Interviewer: The target is a bacterial SRPBCC domain-containing protein.

Target sequence: MKVVEVRRTIDAPPGKVWAILTDAKALQSSRLGITRIEGDIAPGSRFKLWAEVSPDRAFSLRVAECEANRHMVWEGGMPLGLFTGRRHYHLTPAGGGTELHIREEFTGLLSGLIWKSMPDLNPAFNQMADGVKRLAEGGRVEP

Starting minibinder: SKIMKEARKRMRIALPDEELAESLLDGFELMQSIDPETLRKLIDVFREQREVKKRKGQEEVVEIIDKILEVLESLQ

This is the structural model for those sequences.
């Protein structure tokens, strides 16, 4: 199993952070490394996501787990047990703010080969986490 | 990346099920580049899985793996 993760302390309550993470419009317009989202980020939904690291091709994702204001999992990959990416978002209340933990786990028969050939994902994970923090601490969230 | 661009093109041609082809390419899209050693290892994994699926009588999956192998082997 291969893992990439990032943590941030955010001076905003979990509900505000959650609203950002589930707002496809906000995610694609805020310099998070996401250029386009088609579909809704809601329990059990499927959506497509275009990233700056792969602008020509959407990733097809599913919201595999969703516990409002606490935890969400985006799942995607290849069929036949070849490769699966599971991205966890964990929100933990912390003194009026939030500890955000983004963790992605890569599994499957090709995971070792794909991991070896992937670019370093840490810049993209930091960009995402910094953007969410920026929006939550200074951005508007629709009432 | 030339190898990945050509693999992407050939995979879409070889696999008539568009949804299947695109899901396979989702994984390959994460790879920045494939050198000849990595390509050989990919081929070895699919060859092994072909035999596993054949022994289990999964003929439709074997046919899919054969098409994937045809593409990958054409890139050597």
């Amino acid at each position: 199993m291969k893992v990439v993760e990032v943590r941030r302390t955010i001076d905003a309550p979990p509900g505000k952070v959650w609203a950002i993470l589930t707002d496809a419009k906000a995610l694609q317009s805020s310099r998070l490394g996401i250029t386009r989202i088609e579909g809704d980020i809601a329990p059990g939904s499927r959506f497509k996501l275009w990233a700056e690291v792969s602008p020509d091709r959407a990733f097809s994702l599913r919201v595999a787990e969703c516990e409002a204001n606490r935890h969400m999992v985006w799942e995607g990959g290849m069929p036949l047990g070849l490769f699966t990416g599971r991205r966890h978002y964990h929100l933990t209340p912390a003194g009026g703010g939030t500890e955000l933990h983004i963790r992605e786990e890569f599994t499957g028969l090709l995971s070792g080969l794909i991991w070896k050939s992937m670019p370093d994902l840490n810049p993209a994970f930091n960009q995402m986490a910094d953007g969410v923090k920026r929006l939550a601490e200074g951005g508007r969230v629709e009432p | 990346s030339k190898i990945m661009k050509e693999a992407r093109k050939r995979m879409r041609i070889a696999l008539p099920d568009e949804e299947l082809a695109e899901s396979l390419l989702d994984g390959f899209e994460l790879m920045q580049s494939i050198d000849p050693e990595t390509l050989r290892k990919l081929i070895d994994v699919f060859r092994e899985q072909r035999e596993v699926k054949k022994r289990k009588g999964q003929e439709e999956v074997v046919e899919i793996i054969d098409k994937i192998l045809e593409v990958l082997e054409s890139l050597q």

Designer: Every structure and outcome here comes from prediction, and none is measured.

Interviewer: The first trial is Lys41Trp, in the binder's third helix. The lysine rests against target Leu113, near the similarly charged Lys116.

Designer: The variant is far inferior by the score, with no reliable placement on the target. Tryptophan removes a possible charge repulsion, but its rigid ring may not fit where flexible lysine does.

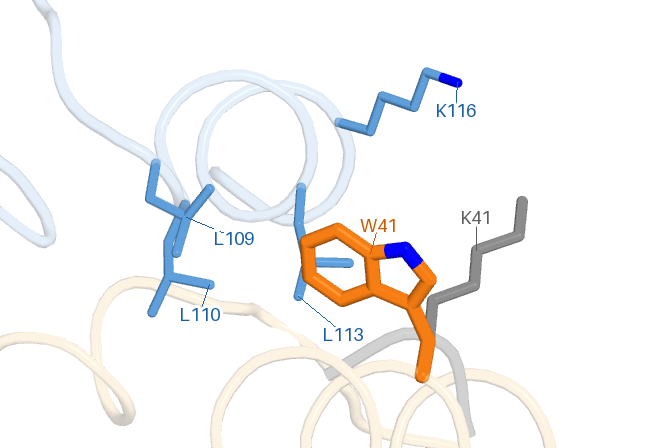
Lys41Trp, with the old side chain gray, the new one orange, and target Leu109, Leu110, Leu113 and Lys116 blue. These views use one predicted model apiece and draw its polar contacts as dashes; a bond that most other predictions lack is treated as absent in the text.

Interviewer: What about Ser23Glu and Leu25Arg in helix 2, with Gln49Ile in helix 3? Ser23 grazes target Gly77, Met78 and Pro79, Leu25 grazes target Arg57, and Gln49 leans on target Leu109.

Designer: Together they are far inferior, and the docking becomes uncertain. The new arginine might repel target Arg57, but no mutation can be blamed individually.

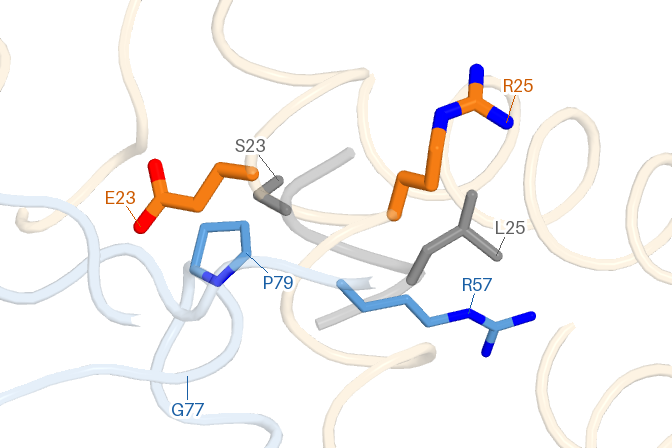
Ser23Glu and Leu25Arg with target Arg57, Gly77 and Pro79.

Interviewer: And Glu29Leu, where helix 2 lies against target Arg57?

Designer: The score is about level, so the start remains the running best. Leucine meets target Arg57 and Phe59, with a backbone hydrogen bond to Ser54. Binder Ser33 and Thr38 gain hydrogen bonds too, but binder Leu30 loses target Phe83, so the changes may cancel.

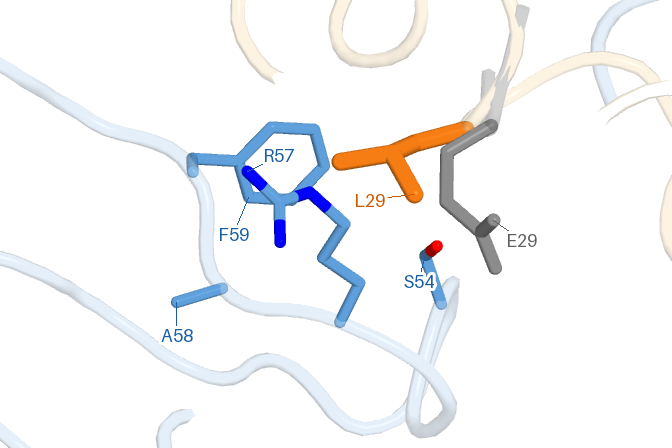
Glu29Leu with target Ser54, Arg57, Ala58 and Phe59.

Interviewer: Met31, in a binder loop, sits against target Ile114 and Ser117. How does Met31Glu fare?

Designer: By the score it is far inferior, and no convincing complex forms. Burying a charge against the target's isoleucine is probably costly.

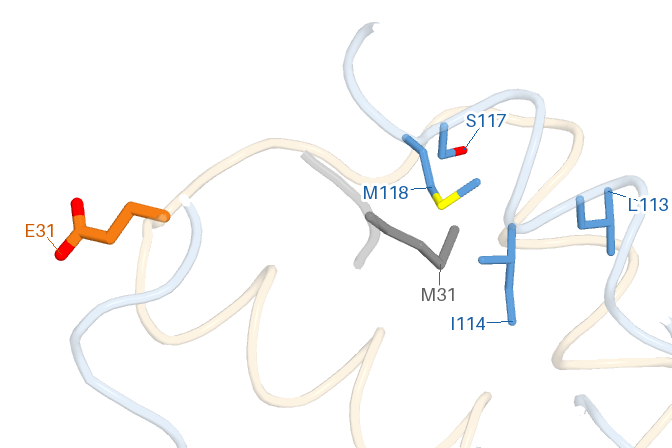
Met31Glu, overlaid on the earlier pose, with target Ile114 and Ser117.

Interviewer: Leu24Gln changes a helix 2 residue that covers target Met78 and Pro79.

Designer: That is also far inferior, with no dependable pose. Glutamine is similar in size but polar, suggesting that this target loop needs a hydrophobic partner.

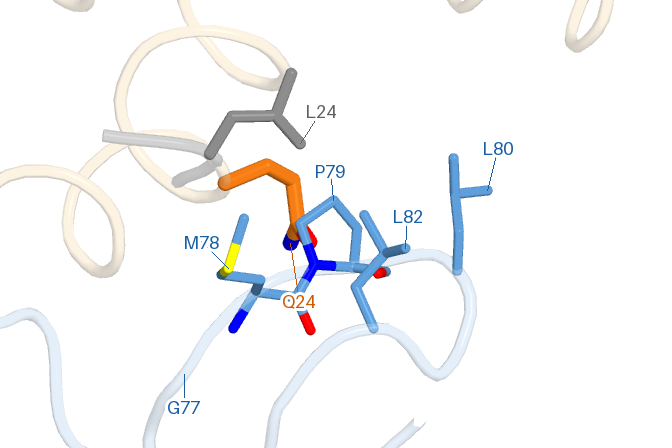
Leu24Gln, overlaid on the earlier pose, with target Met78 and Pro79.

Interviewer: In helix 3, Val45 touches target Leu110. What does Val45Phe do?

Designer: It gives an inferior design whose placement is uncertain. The ring keeps the site hydrophobic but may be too bulky.

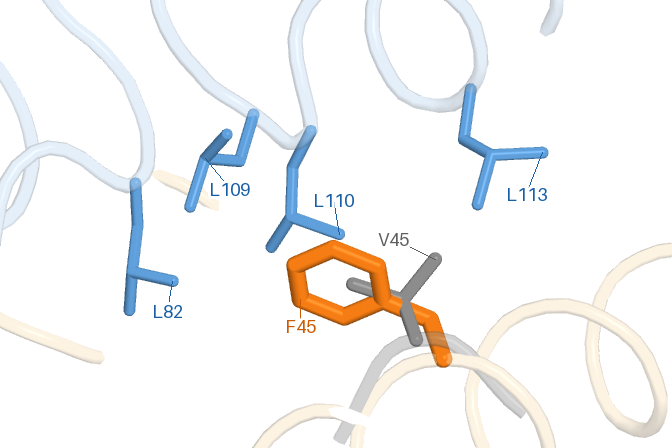
Val45Phe with target Leu82, Leu109, Leu110 and Leu113.

Interviewer: And Ser33Arg, at a binder loop position that just brushes target Ser117?

Designer: It roughly ties and is not kept. Arginine also only brushes that serine, so its length and charge seem to go unused.

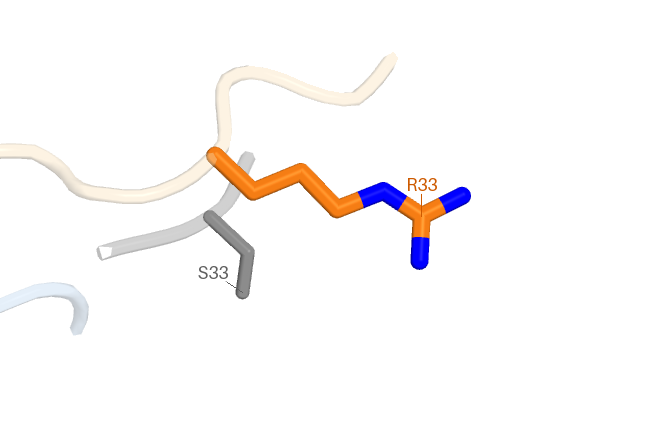
The binder's Ser33Arg mutation.

Interviewer: Leu20, in helix 2, rests on target Pro79. What happens with Leu20Phe?

Designer: This one is superior by the score and becomes the running best. Phenylalanine reaches both Pro79 and Leu80 on the target, while binder Val61 loses its contact with Leu80. The broad ring probably covers this nonpolar loop more fully.

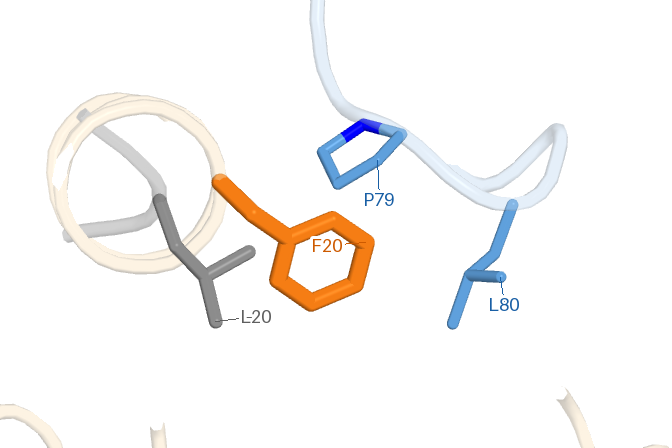
Leu20Phe with target Pro79 and Leu80.

Interviewer: In that design, binder Glu29 lies against target Arg57 and forms a salt bridge with it. What about Glu29Ala?

Designer: The score is essentially unchanged, and glutamate stays. Alanine still touches the arginine, and binder Val61 regains target Leu80. The salt bridge appears dispensable.

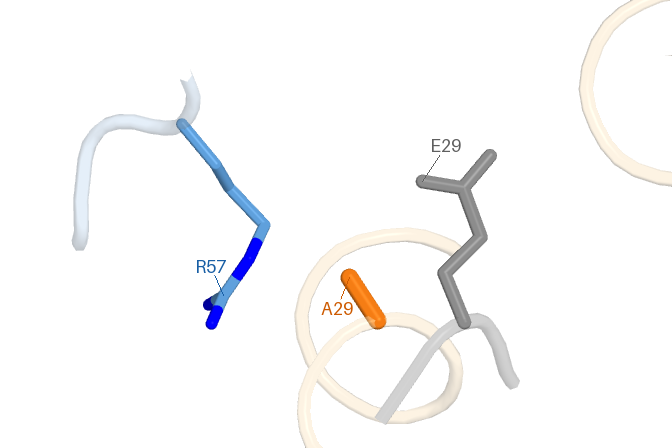
Glu29Ala with target Arg57.

Interviewer: Leu42Ile alters a helix 3 residue in contact with target Leu110.

Designer: The result is superior, so it carries forward alongside Phe20. Isoleucine only skims target Leu110 and Leu113, and the contacts do not explain the gain.

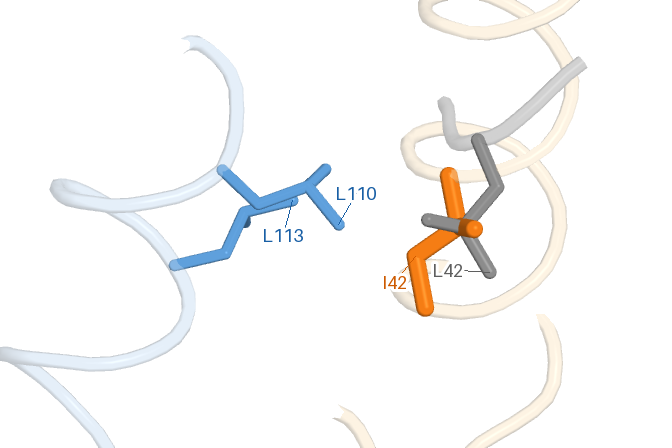
Leu42Ile with target Leu110 and Leu113.

Interviewer: What of Ala21Leu, at a helix 2 position with no consistent target contact?

Designer: It is inferior to the running best. Leucine makes no lasting contact either, although binder Glu22 gains a backbone hydrogen bond to target Arg57. The interface offers no clear reason for the decline.

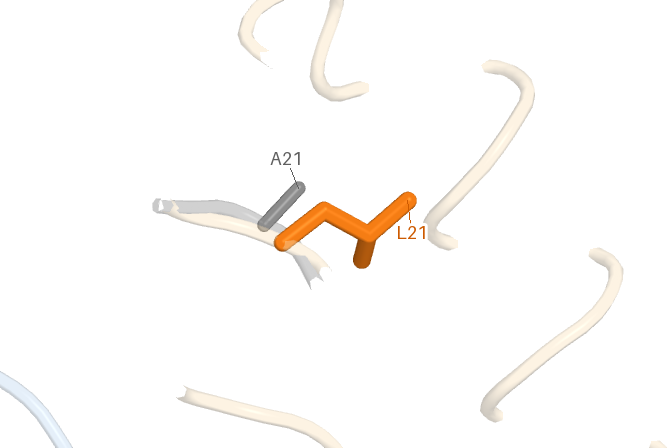
The binder's Ala21Leu mutation.

Interviewer: Next come Glu22Pro, Asp26Ser and Val45Met together. In helix 2, Glu22 has no steady target partner and Asp26 forms a salt bridge with target Arg57. Binder Val45 meets target Leu109 and Leu110.

Designer: The combination is far inferior by the score and has no trustworthy pose. Proline could disturb the helix, serine cannot form the salt bridge, and methionine may crowd the leucines, but their effects cannot be separated.

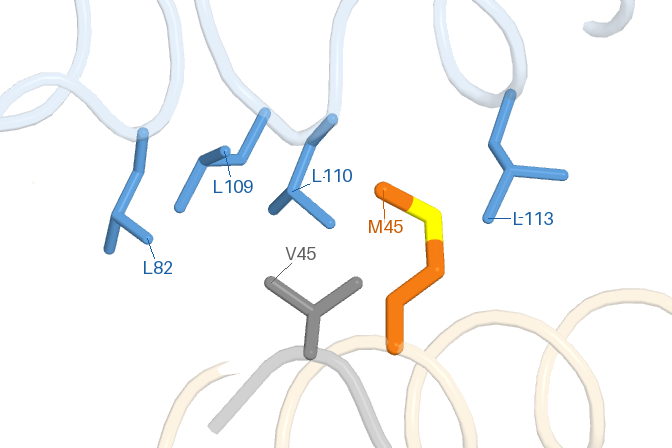
Val45Met with target Leu82, Leu109, Leu110 and Leu113.

Interviewer: Leu30, in helix 2, nestles among target Phe59, Phe83 and Ile114. How does Leu30Ala compare?

Designer: It comes out inferior. Alanine only grazes target Ile114, Ser117, Met118 and Pro119. Binder Gln32 gains a backbone hydrogen bond to target Ser117, and binder Ile42 settles against target Leu110, but these apparently cannot compensate for an underfilled hydrophobic pocket.

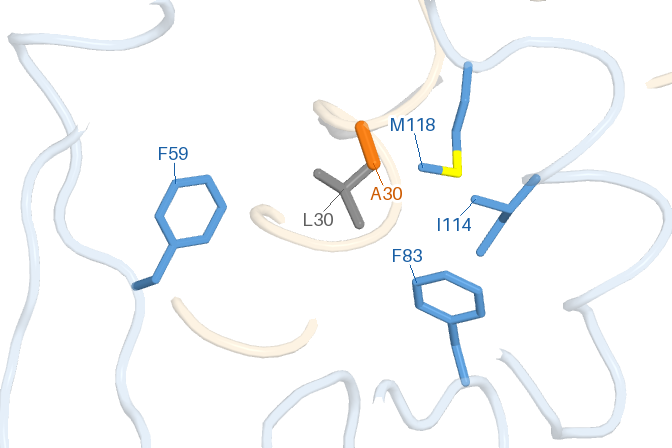
Leu30Ala with target Phe59, Phe83, Ile114 and Met118.

Interviewer: Phe20Leu restores the binder's original residue where the ring touches target Pro79 and Leu80.

Designer: The reversal is inferior by the score. Leucine keeps target Pro79 but loses Leu80. Binder Glu22, Gln32 and Ile42 gain contacts without making up the difference, which supports the value of the ring's wider reach.

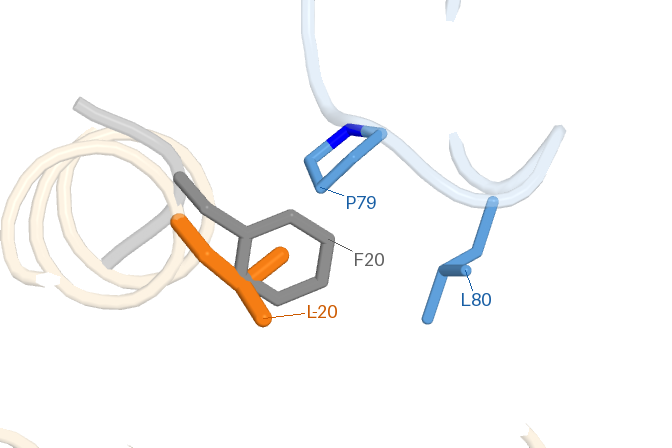
Phe20Leu with target Pro79 and Leu80.

Interviewer: What about Ala7Ile, Met31Ile and Gln32Asp? Ala7, in helix 1, has no stable target contact. In the binder loop, Met31 lies on target Ile114 and Ser117, while Gln32 skims target Ser117 and Pro119.

Designer: The trio is superior and joins the running best. Ile7 stays off the interface, Ile31 keeps target Ile114, and Asp32 presses against target Ser117 with a backbone hydrogen bond. The loop may sit more snugly, though no single mutation can take the credit.

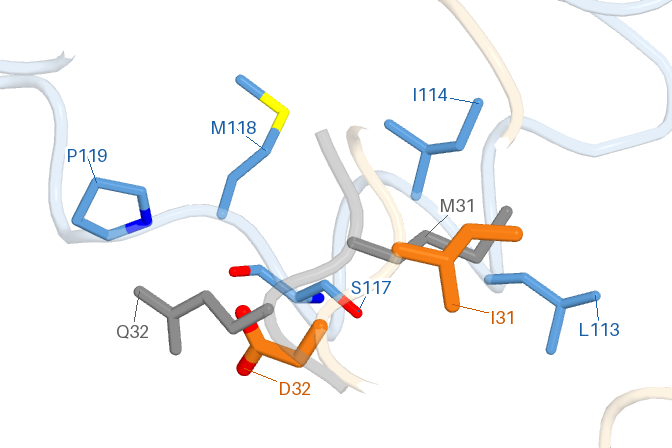
Met31Ile and Gln32Asp with target Ile114, Ser117 and Pro119.

Interviewer: Glu51Lys reverses a helix 3 charge that has no regular contact with the target.

Designer: The two designs score about evenly, so glutamate remains. Lysine finds no steady partner either, which probably explains the indifference.

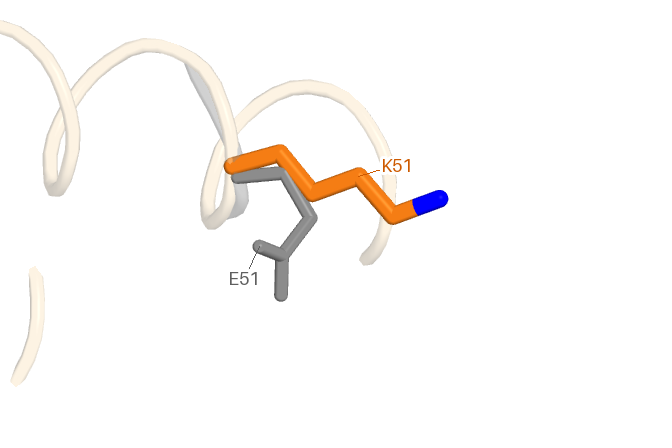
The binder's Glu51Lys mutation.

Interviewer: And Asp26Asn, Phe28Tyr and Ile31Val? In helix 2, Asp26 has a backbone hydrogen bond to target Arg57, and Phe28 spans target Met78 and Leu110. Binder Ile31 touches target Ile114.

Designer: By the score, that set is far inferior. Asn26 loses the hydrogen bond and merely brushes target Ala58, Tyr28 keeps only target Met78, and Val31 still meets target Ile114. Either lost contact could matter, as could valine's smaller size.

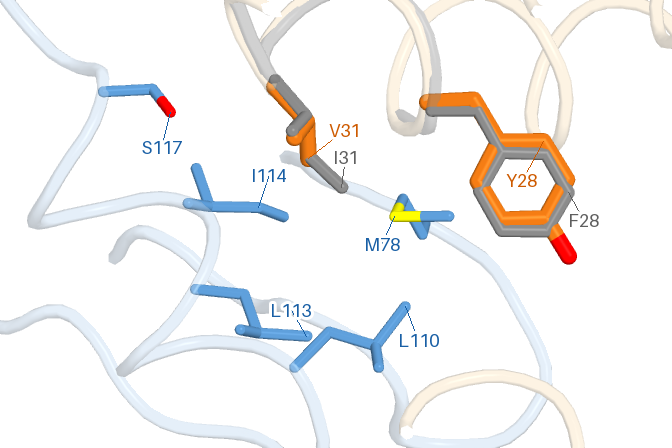
Ile31Val and Phe28Tyr with target Met78, Leu110 and Ile114.

Interviewer: Which design is best overall?

Designer: The one carrying Ala7Ile, Leu20Phe, Met31Ile, Gln32Asp and Leu42Ile. It is far superior to the start by the score, and its interface is predicted with confidence.

Final sequence: SKIMKEIRKRMRIALPDEEFAESLLDGFELIDSIDPETLRKIIDVFREQREVKKRKGQEEVVEIIDKILEVLESLQ

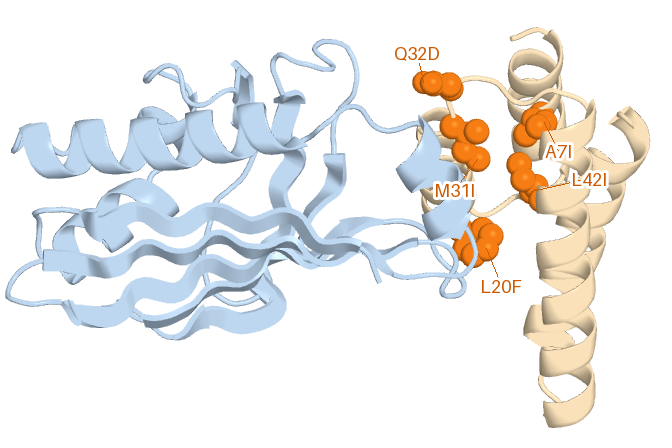
The final complex, with the target pale blue, the binder pale orange, and side chains that differ from the start as orange spheres.

Interviewer: What does this target want from a binder?

Designer: The predictions favor a closely fitted hydrophobic face. That means aromatic Phe20 and nonpolar Leu24 against the target loop around Pro79, Leu30 reaching target Phe83 and Ile114, and a nonpolar residue at binder position 31. Along target Leu109, Leu110 and Leu113, they favor the binder's compact Val45, flexible Lys41 and isoleucine at 42.

They also favor keeping binder Asp26 by target Arg57, Phe28 across target Met78 and Leu110, and Asp32 by target Ser117, though that evidence comes only from combined mutations. Binder positions 29, 33 and 51 tolerate the replacements tried. The predictions argue against polarity at 24, negative charge at 31, shrinking 20 or 30, enlarging 21, and large rings at 41 or 45.